# Side-chain changes in a nanobody against a UPF0033 domain

The target is a UPF0033 domain-containing protein from Gammaproteobacteria.

Target sequence: MSHQTLDMSGHNCPMPILKTKQALTAMNAKDTIEVICTDKGSTKDFIAFCNQTGNALISHSDQDNHFIFHIEKS

Starting nanobody, numbered sequentially along the chain: QVQLQESGGGLVQAGGSLRLSCAVSGSISSDATMDWYRQAPGKQRELVASLITPSFTYYADSVKGRFTITRDNAKNTVYLQMNSLKPEDTAVYYCHADSLISKTSVETEEYWGQGTQVTVSS

Structure prediction before any mutation:
């Protein structure tokens, strides 16, 4: 099982989702990724993305317009 | 070699509908993102709709609820159904694909179509 961090600070919707999808495609099941975003729509987007794709959104945080999503490949 | 060819553009009255098609020739990864962009005269090109995965789509706020992106895998074609068209939707519409180079890489290659003109009159 592996873990990686994807920094999407400064990128607008839907680029964080697109890059996360691309990273997940190259990952194995149970691998995890932490995605850092600054776009204010990110929480809604990542909740919808994980729900529709079946990847687990383990946790997320929102602090000073920095959003961090912890996702496990299913 | 992958090529994208748009069709279905034209002149339509406000409130009308059009369906754009993007025919994909060649072999593209099933994981590729398929998108529609548009560019009005004097404006920056903007993302309109994206089929990021088979189960997750994105729409720009200006078209949400009016436009629908779909894919027909049997025809290797992506569609943009445009309903309730407004003069503000007048633009050249481009099909775009963003595909991983390999299954073990996060590097991608982009493909663009030539564009199809949509003109919405009042």
């Amino acid at each position: 099982m592996s873990h990686q961090t994807l920094d999407m600070s400064g990128h607008n919707c839907p680029m964080p989702i697109l890059k996360t999808k691309q990273a997940l495609t190259a990952m194995n099941a149970k691998d995890t990724i932490e995605v850092i975003c600054t776009d204010k729509g990110s929480t809604k987007d990542f909740i919808a993305f994980c729900n529709q794709t079946g990847n687990a959104l383990i946790s997320h945080s929102d602090q000073d317009n920095h959003f961090i999503f912890h996702i496990e490949k299913s | 070699q992958v090529q994208l060819q748009e069709s279905g553009g034209g002149l339509v009255q406000a409130g009308g509908s059009l369906r754009l098609s993007c025919a994909v020739s060649g072999s593209i990864s099933s994981d590729a993102t398929m998108d529609w962009y548009r560019q009005a005269p004097g404006k920056q090109r903007e993302l309109v709709a994206s089929l990021i995965t088979p189960s997750f789509t994105y729409y720009a706020d200006s078209v949400k609820g009016r436009f629908t992106i779909t894919r027909d895998n049997a025809k290797n074609t992506v569609y943009l159904q445009m309903n309730s068209l407004k003069p503000e939707d007048t633009a050249v519409y481009y099909c775009h694909a963003d595909s991983l180079i390999s299954k073990t890489s996060v590097e991608t290659e982009e493909y663009w179509g030539q564009g199809t003109q949509v003109t919405v009159s009042s």

All structures and binding outcomes here are computational predictions, and none has been measured experimentally.

## I52F

The I52F mutant has far lower predicted affinity than the starting design. Ile52, in the nanobody's CDR2, packs against target Ile17 and Lys21 and makes a backbone hydrogen bond with that lysine. With phenylalanine here, no reliable complex emerges. Both side chains are hydrophobic, so the likely difficulty is shape: a flat ring may not fit where a compact, branched group lies against the target helix.

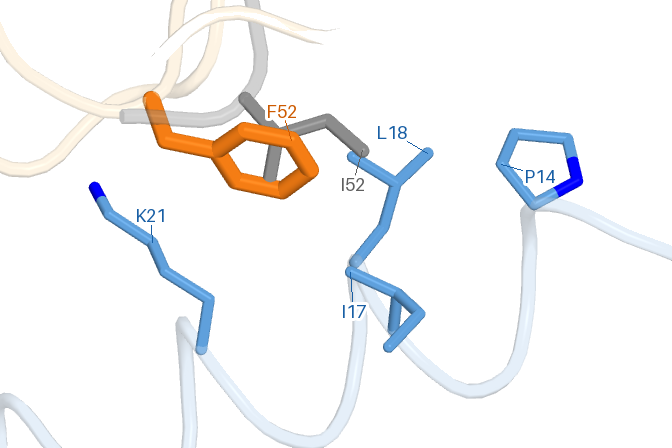
I52F, with the old side chain in gray, the new one in orange, and target Pro14, Ile17, Leu18 and Lys21 in blue. Here and below, any dashes link polar atoms that lie close in one sampled model; some don't hold up in repeat predictions, and the text doesn't count them.

## A32Y/T53Q

Together, A32Y and T53Q are predicted to impair binding severely. In the starting nanobody, Ala32 of CDR1 only grazes target Lys21, while Thr53 of CDR2 packs against that lysine and the target's own Thr53. The mutant's placement is uncertain. Both replacements are larger and could crowd the lysine, but their effects cannot be separated.

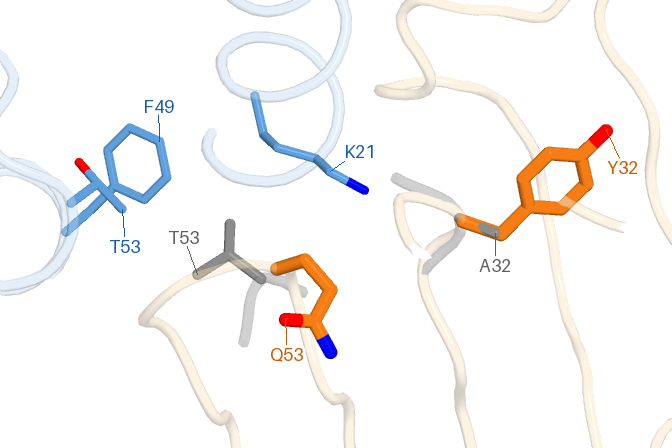
A32Y/T53Q laid onto the earlier design's pose, with target Lys21, Phe49 and Thr53.

## S55H

S55H leaves predicted affinity about the same. The nanobody's Ser55, in CDR2, hydrogen-bonds to the backbone of target Gln52. Histidine also has a backbone-mediated hydrogen bond with Gln52 and adds packing against it. The position evidently has room for a ring, but the extra contact brings no clear gain, and serine stays.

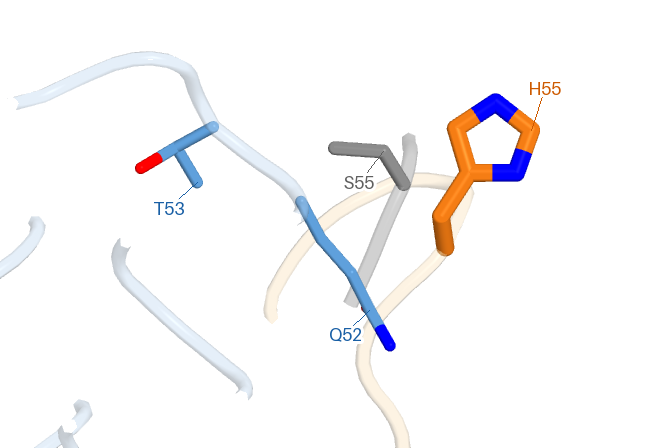
S55H beside target Gln52 and Thr53.

## I52W/S55N/T57I

Predicted affinity is much lower for the CDR2 mutant I52W/S55N/T57I, which has no dependable binding orientation. The changes replace Ile52 against target Ile17 and Lys21, along with Ser55 and Thr57, which respectively hydrogen-bond to and brush target Gln52. Tryptophan is a natural suspect, since the smaller phenylalanine is already poorly tolerated, but the other changes may contribute.

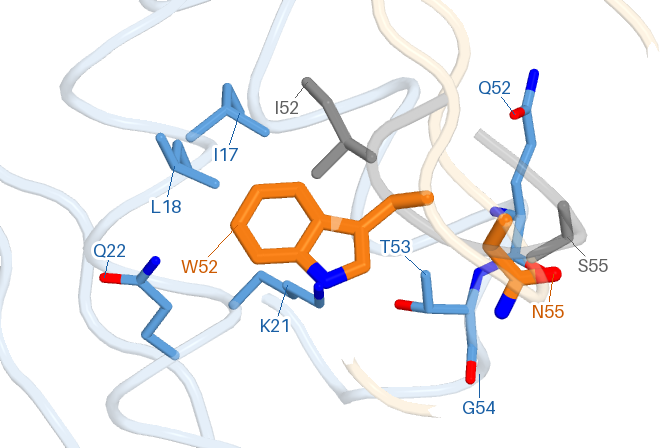
I52W and S55N laid onto the earlier design's pose, with target Ile17, Leu18, Lys21, Gln22, Gln52, Thr53 and Gly54.

## L100Y

L100Y is predicted to impair binding greatly. Leu100, in the nanobody's CDR3, rests on Gln22 and Thr25 of the target helix, and with tyrosine the complex can no longer be modelled with confidence. Leucine can cover the nonpolar portions of these polar residues, whereas a longer, rigid ring may be unable to settle against them.

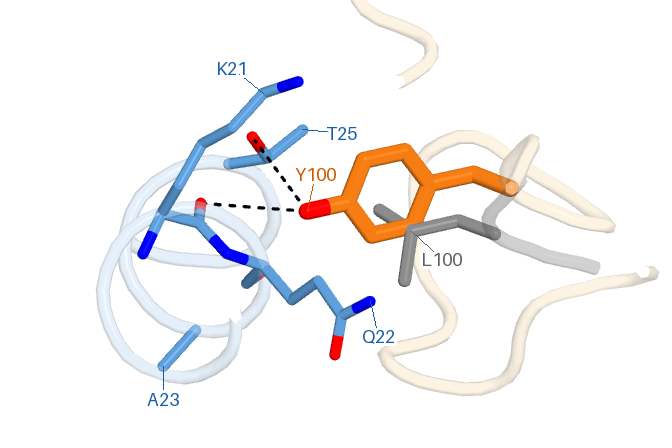
L100Y near target Lys21, Gln22, Ala23 and Thr25.

## I52Y

With I52Y, predicted affinity is far lower than that of the starting design, still the best design so far. No convincing arrangement replaces the isoleucine's packing on target Ile17 and Lys21. Every aromatic tried at nanobody position 52 has now fared poorly, two of them as single changes, which suggests that the site is too confined for a ring.

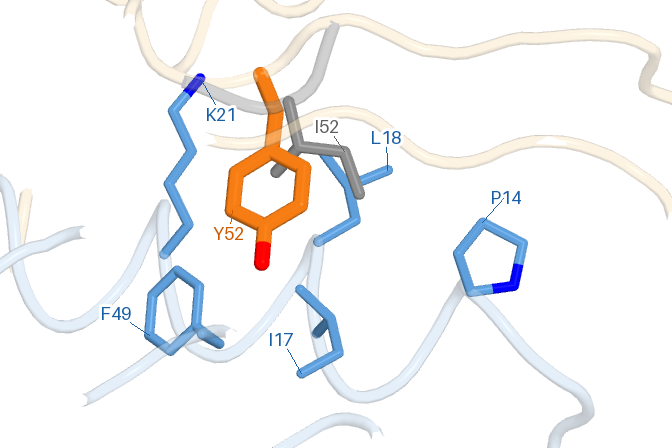
I52Y laid onto the earlier design's pose, with target Pro14, Ile17, Leu18, Lys21 and Phe49.

## Y58E/D98S

The Y58E/D98S mutant shows a steep fall in predicted affinity, and its docking is unresolved. The nanobody's Tyr58, in CDR2, packs on the target loop at Cys13 and Pro14, while Asp98 of CDR3 lightly touches target Leu18 and Gln22. Aromatic rings pack well on proline, and glutamate is probably a poor substitute, although the loss of Asp98 could also matter.

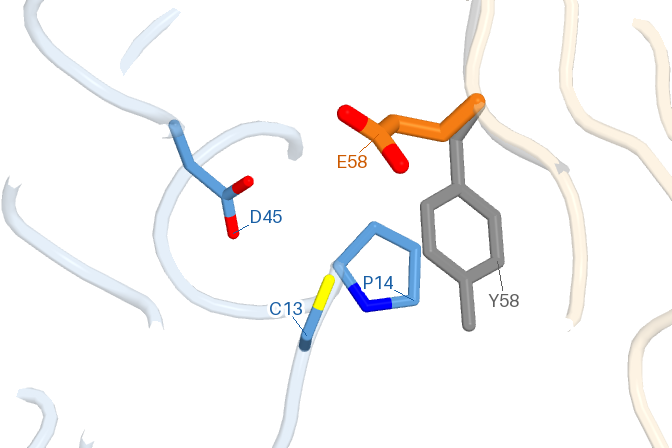
Y58E laid onto the earlier design's pose, with target Cys13, Pro14 and Asp45.

## F56Y

F56Y is predicted to improve binding, and the mutant becomes the best design so far. Like phenylalanine, tyrosine at this CDR2 position packs on a hydrophobic patch formed by target Ile17, Ala48 and Phe49. Nearby, the nanobody's Ile52 gains contact with target Leu18. No hydrogen bond to the target appears for the new hydroxyl, so the benefit may come from a subtle reseating of the loop.

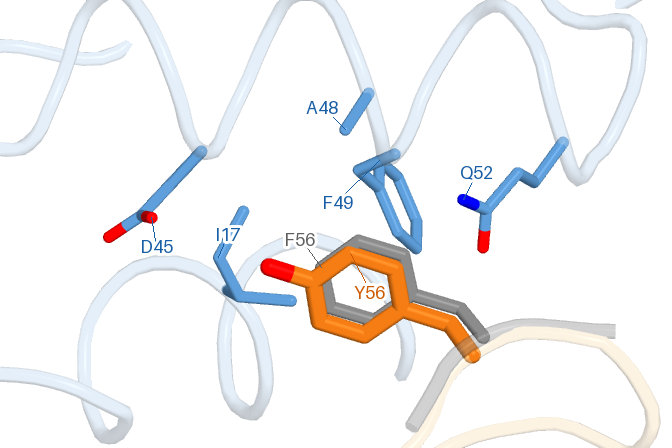
F56Y among target Ile17, Asp45, Ala48, Phe49 and Gln52.

## T53D/S55L

Adding T53D/S55L makes no appreciable difference to predicted affinity, and the pair is set aside. The nanobody's Asp53 forms a salt bridge with target Lys21 and still packs on target Thr53. Leu55 trades serine's hydrogen bond for packing on target Gln52 and Thr53. Meanwhile, Asp31 and Thr33 of CDR1 lose their hydrogen bonds with target Lys21. The lysine has in effect changed partners, and gains and losses may cancel.

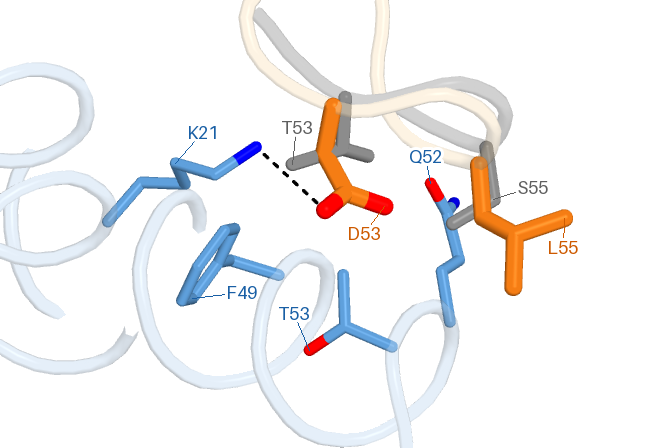
T53D/S55L with target Lys21, Phe49, Gln52 and Thr53.

## A32F/Y56E

A32F/Y56E is predicted to impair binding badly and yields no trustworthy complex. One change puts a bulky ring where the nanobody's Ala32 just reaches target Lys21. The other swaps the ring covering target Ile17, Ala48 and Phe49 for a carboxylate, which is costly to bury against nonpolar groups. Either could account for the result.

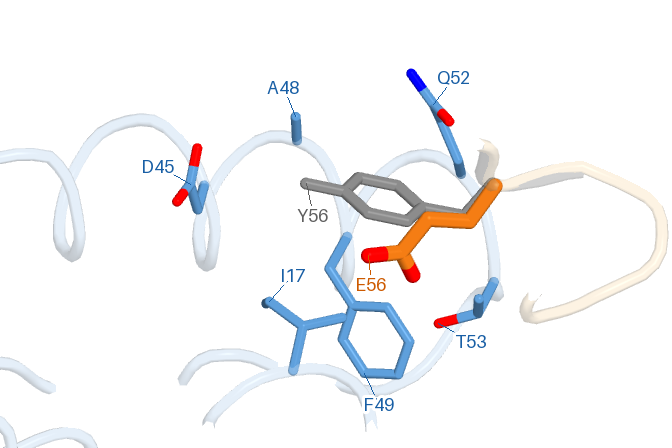
Y56E laid onto the earlier design's pose, with target Ile17, Asp45, Ala48, Phe49, Gln52 and Thr53.

## I52L/Y58F

Predicted affinity is much lower with I52L/Y58F, and the nanobody's position becomes uncertain. In the best design so far, Ile52 touches target Pro14, Ile17, Leu18 and Lys21, and Tyr58 lies on target Cys13 and Pro14. Leucine merely moves a branch point, and phenylalanine merely removes a hydroxyl. Precise shape at position 52 may matter as much as size, but this mutant cannot exclude a role for the Tyr58 hydroxyl.

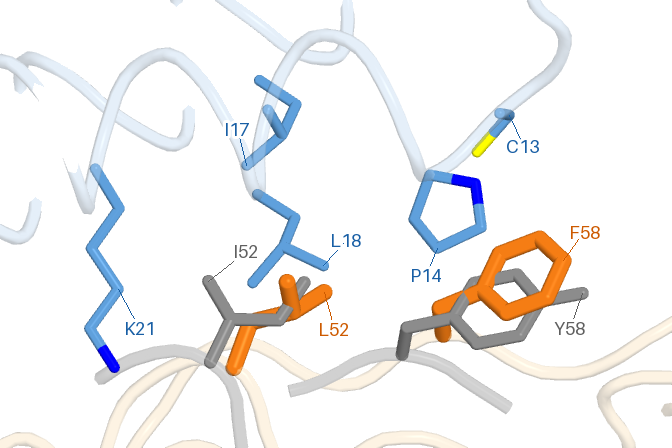
I52L/Y58F against target Cys13, Pro14, Ile17, Leu18 and Lys21.

## S55L

On its own, S55L lowers predicted affinity and is not adopted. Leucine packs on target Gln52 but cannot make serine's side-chain hydrogen bond to that residue's backbone, and the packing apparently does not repay the loss. Because T53D/S55L is neutral on the same background, the nanobody's Asp53 seems to offset the cost of leucine.

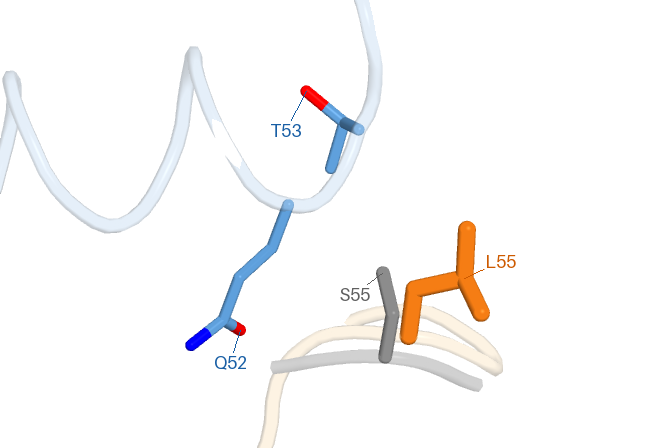
S55L next to target Gln52 and Thr53.

## S55L/D98E/S99Q

The S55L/D98E/S99Q mutant has higher predicted affinity and takes over as the best design so far. Leu55 again exchanges a hydrogen bond for packing on target Gln52. In CDR3, Glu98 hydrogen-bonds to target Gln22, as Asp98 does in the parent design, and neither serine nor glutamine at position 99 holds a steady target contact.

Since S55L alone is unfavorable, the gain appears to come from the CDR3 pair. The contacts do not show why, or which change matters. Glutamate's extra reach might allow a more relaxed hydrogen bond.

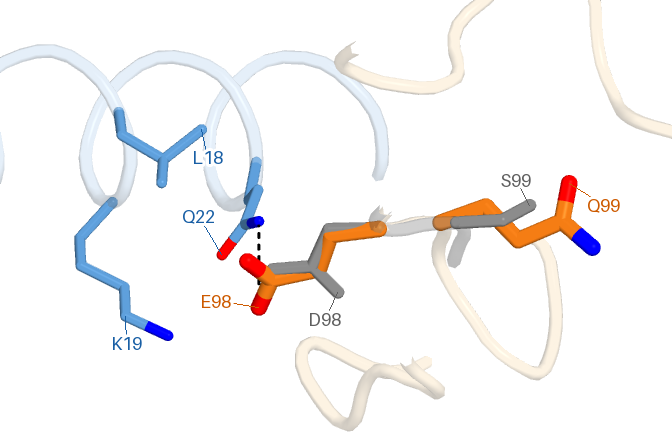
D98E and S99Q near target Leu18, Lys19 and Gln22.

## T53V/V106I

T53V/V106I is predicted to impair binding markedly. Like the threonine it replaces, the nanobody's Val53 packs on target Lys21 and Thr53. In CDR3, Ile106 lacks valine's glancing contact with target Ala23. Elsewhere, the nanobody's Leu100 gains packing on target Gln22, and its Asp31 loses packing on target Thr25.

These small shifts hardly explain so large an effect. Valine has threonine's shape without its hydroxyl, so polarity beside the lysine may matter, but V106I is not ruled out.

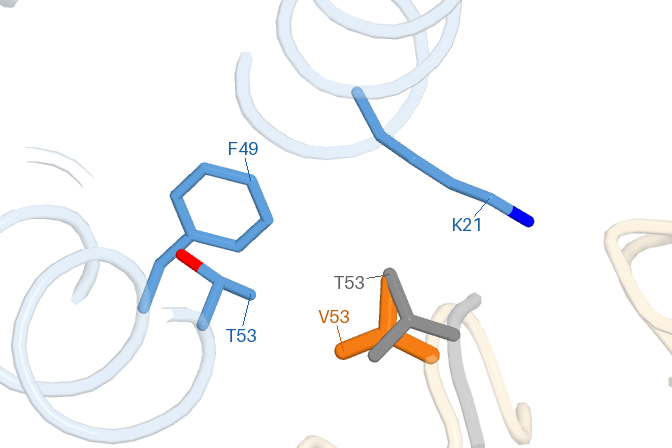
T53V with target Lys21, Phe49 and Thr53.

## T53D/S105T

Predicted affinity is higher with T53D/S105T, and both changes enter the best design so far. The nanobody's Asp53 keeps the packing on target Lys21 and Thr53, this time without a salt bridge. In CDR3, Thr105 gives up serine's faint touch on target Ala26, while Lys103 begins to pack there. The nanobody's Leu55 shifts from target Gln52 to target Thr53, and CDR1 loses both the Asp31 packing on target Thr25 and the Thr33 hydrogen bond to target Lys21.

A negative charge near the lysine is plausibly helpful, in keeping with the earlier comparison of T53D/S55L and S55L. Neither change is tested alone on this background, however, so the credit belongs to the pair.

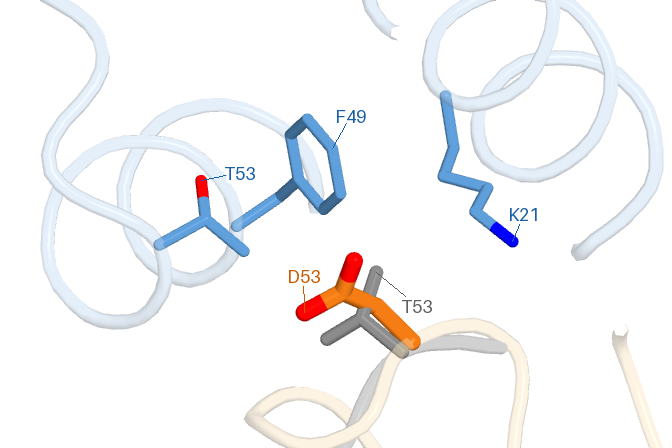
T53D beside target Lys21, Phe49 and Thr53.

## Y58R

Y58R lowers predicted affinity sharply. Arginine keeps contact with target Cys13 and forms a salt bridge with target Asp45, but it abandons target Pro14. The nanobody's Ile52 also loses its packing on target Pro14 and Leu18, and its Lys64 comes close to the like-charged target Lys44. The new ion pair seems to come at the price of a shifted interface, with poorer hydrophobic packing and some repulsion.

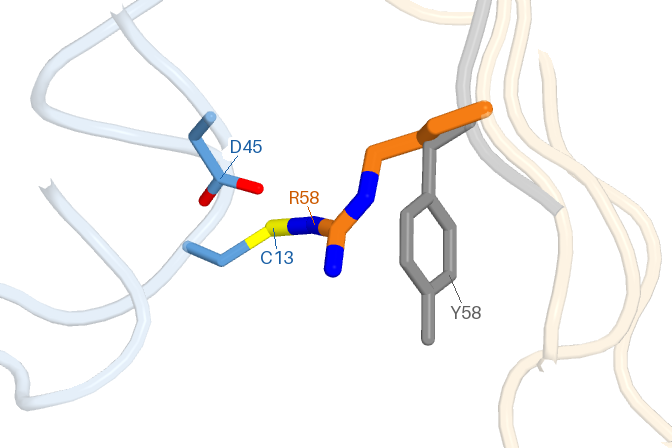
Y58R with target Cys13 and Asp45, the old binder laid onto the new pose.

## Y56I

Y56I is predicted to impair binding severely, leaving no well-defined complex. In the best design so far, Tyr56 spans target Ile17, Ala48, Phe49 and Gln52. Isoleucine is hydrophobic but shorter, and probably cannot cover the same area. As both phenylalanine and tyrosine are accommodated, the patch appears to call for a broad aromatic face.

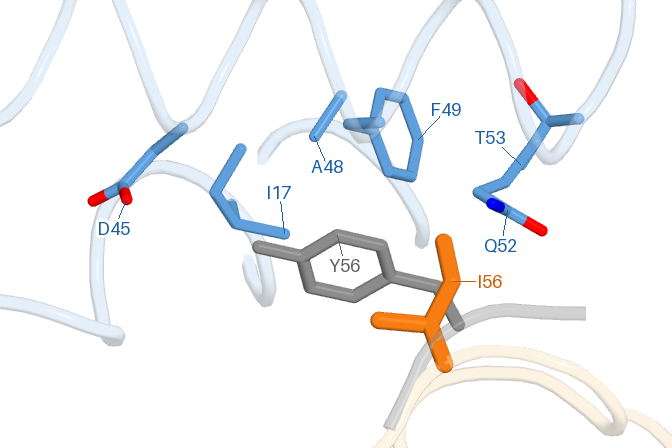
Y56I among target Ile17, Asp45, Ala48, Phe49, Gln52 and Thr53.

## The resulting design

The best design overall carries T53D/S55L/F56Y/D98E/S99Q/S105T. Its predicted affinity is far higher than that of the starting nanobody, and its interface is modelled with confidence.

Final sequence: QVQLQESGGGLVQAGGSLRLSCAVSGSISSDATMDWYRQAPGKQRELVASLIDPLYTYYADSVKGRFTITRDNAKNTVYLQMNSLKPEDTAVYYCHAEQLISKTTVETEEYWGQGTQVTVSS

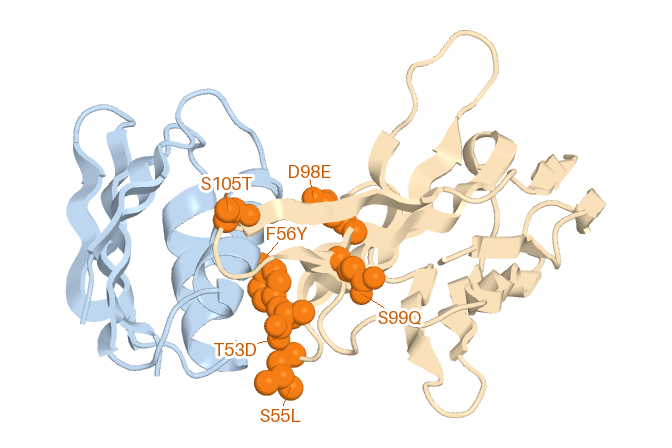
The whole final complex, with the target in pale blue, the nanobody in pale orange, and side chains that differ from the start as orange spheres.

## What this target wants from a binder

The predictions favor a closely fitted hydrophobic core built mainly from CDR2. Nanobody position 52 suits isoleucine, packed against target Pro14, Ile17, Leu18 and Lys21. Position 56 suits an aromatic ring over target Ile17, Ala48 and Phe49, with tyrosine preferred to phenylalanine. Position 58 does best with tyrosine on target Cys13 and Pro14. Framework Leu47 and CDR1 Thr33, neither of them varied, extend this packing onto target Pro14 and Leu18.

Around the core, the favored design places a short polar side chain, aspartate, at position 53 beside target Lys21, which also makes backbone hydrogen bonds with the nanobody's Asp31 and Ile52. CDR3 follows the same target helix, with Glu98 hydrogen-bonded to Gln22 and Leu100 lying on Thr25 and Ala26, supported by packing from the nanobody's Lys103 and Thr108. Position 55 is more permissive, although leucine is retained only in company with other changes.

The predictions argue against aromatic rings at nanobody positions 52 and 100, against giving up the ring at 56, and against charged replacements at 58. Bulky residues at 32 and valine at 53 are also suspect, though they appear only in combined mutants. Above all, they favor preserving the fit of the core over adding a salt bridge that disturbs it.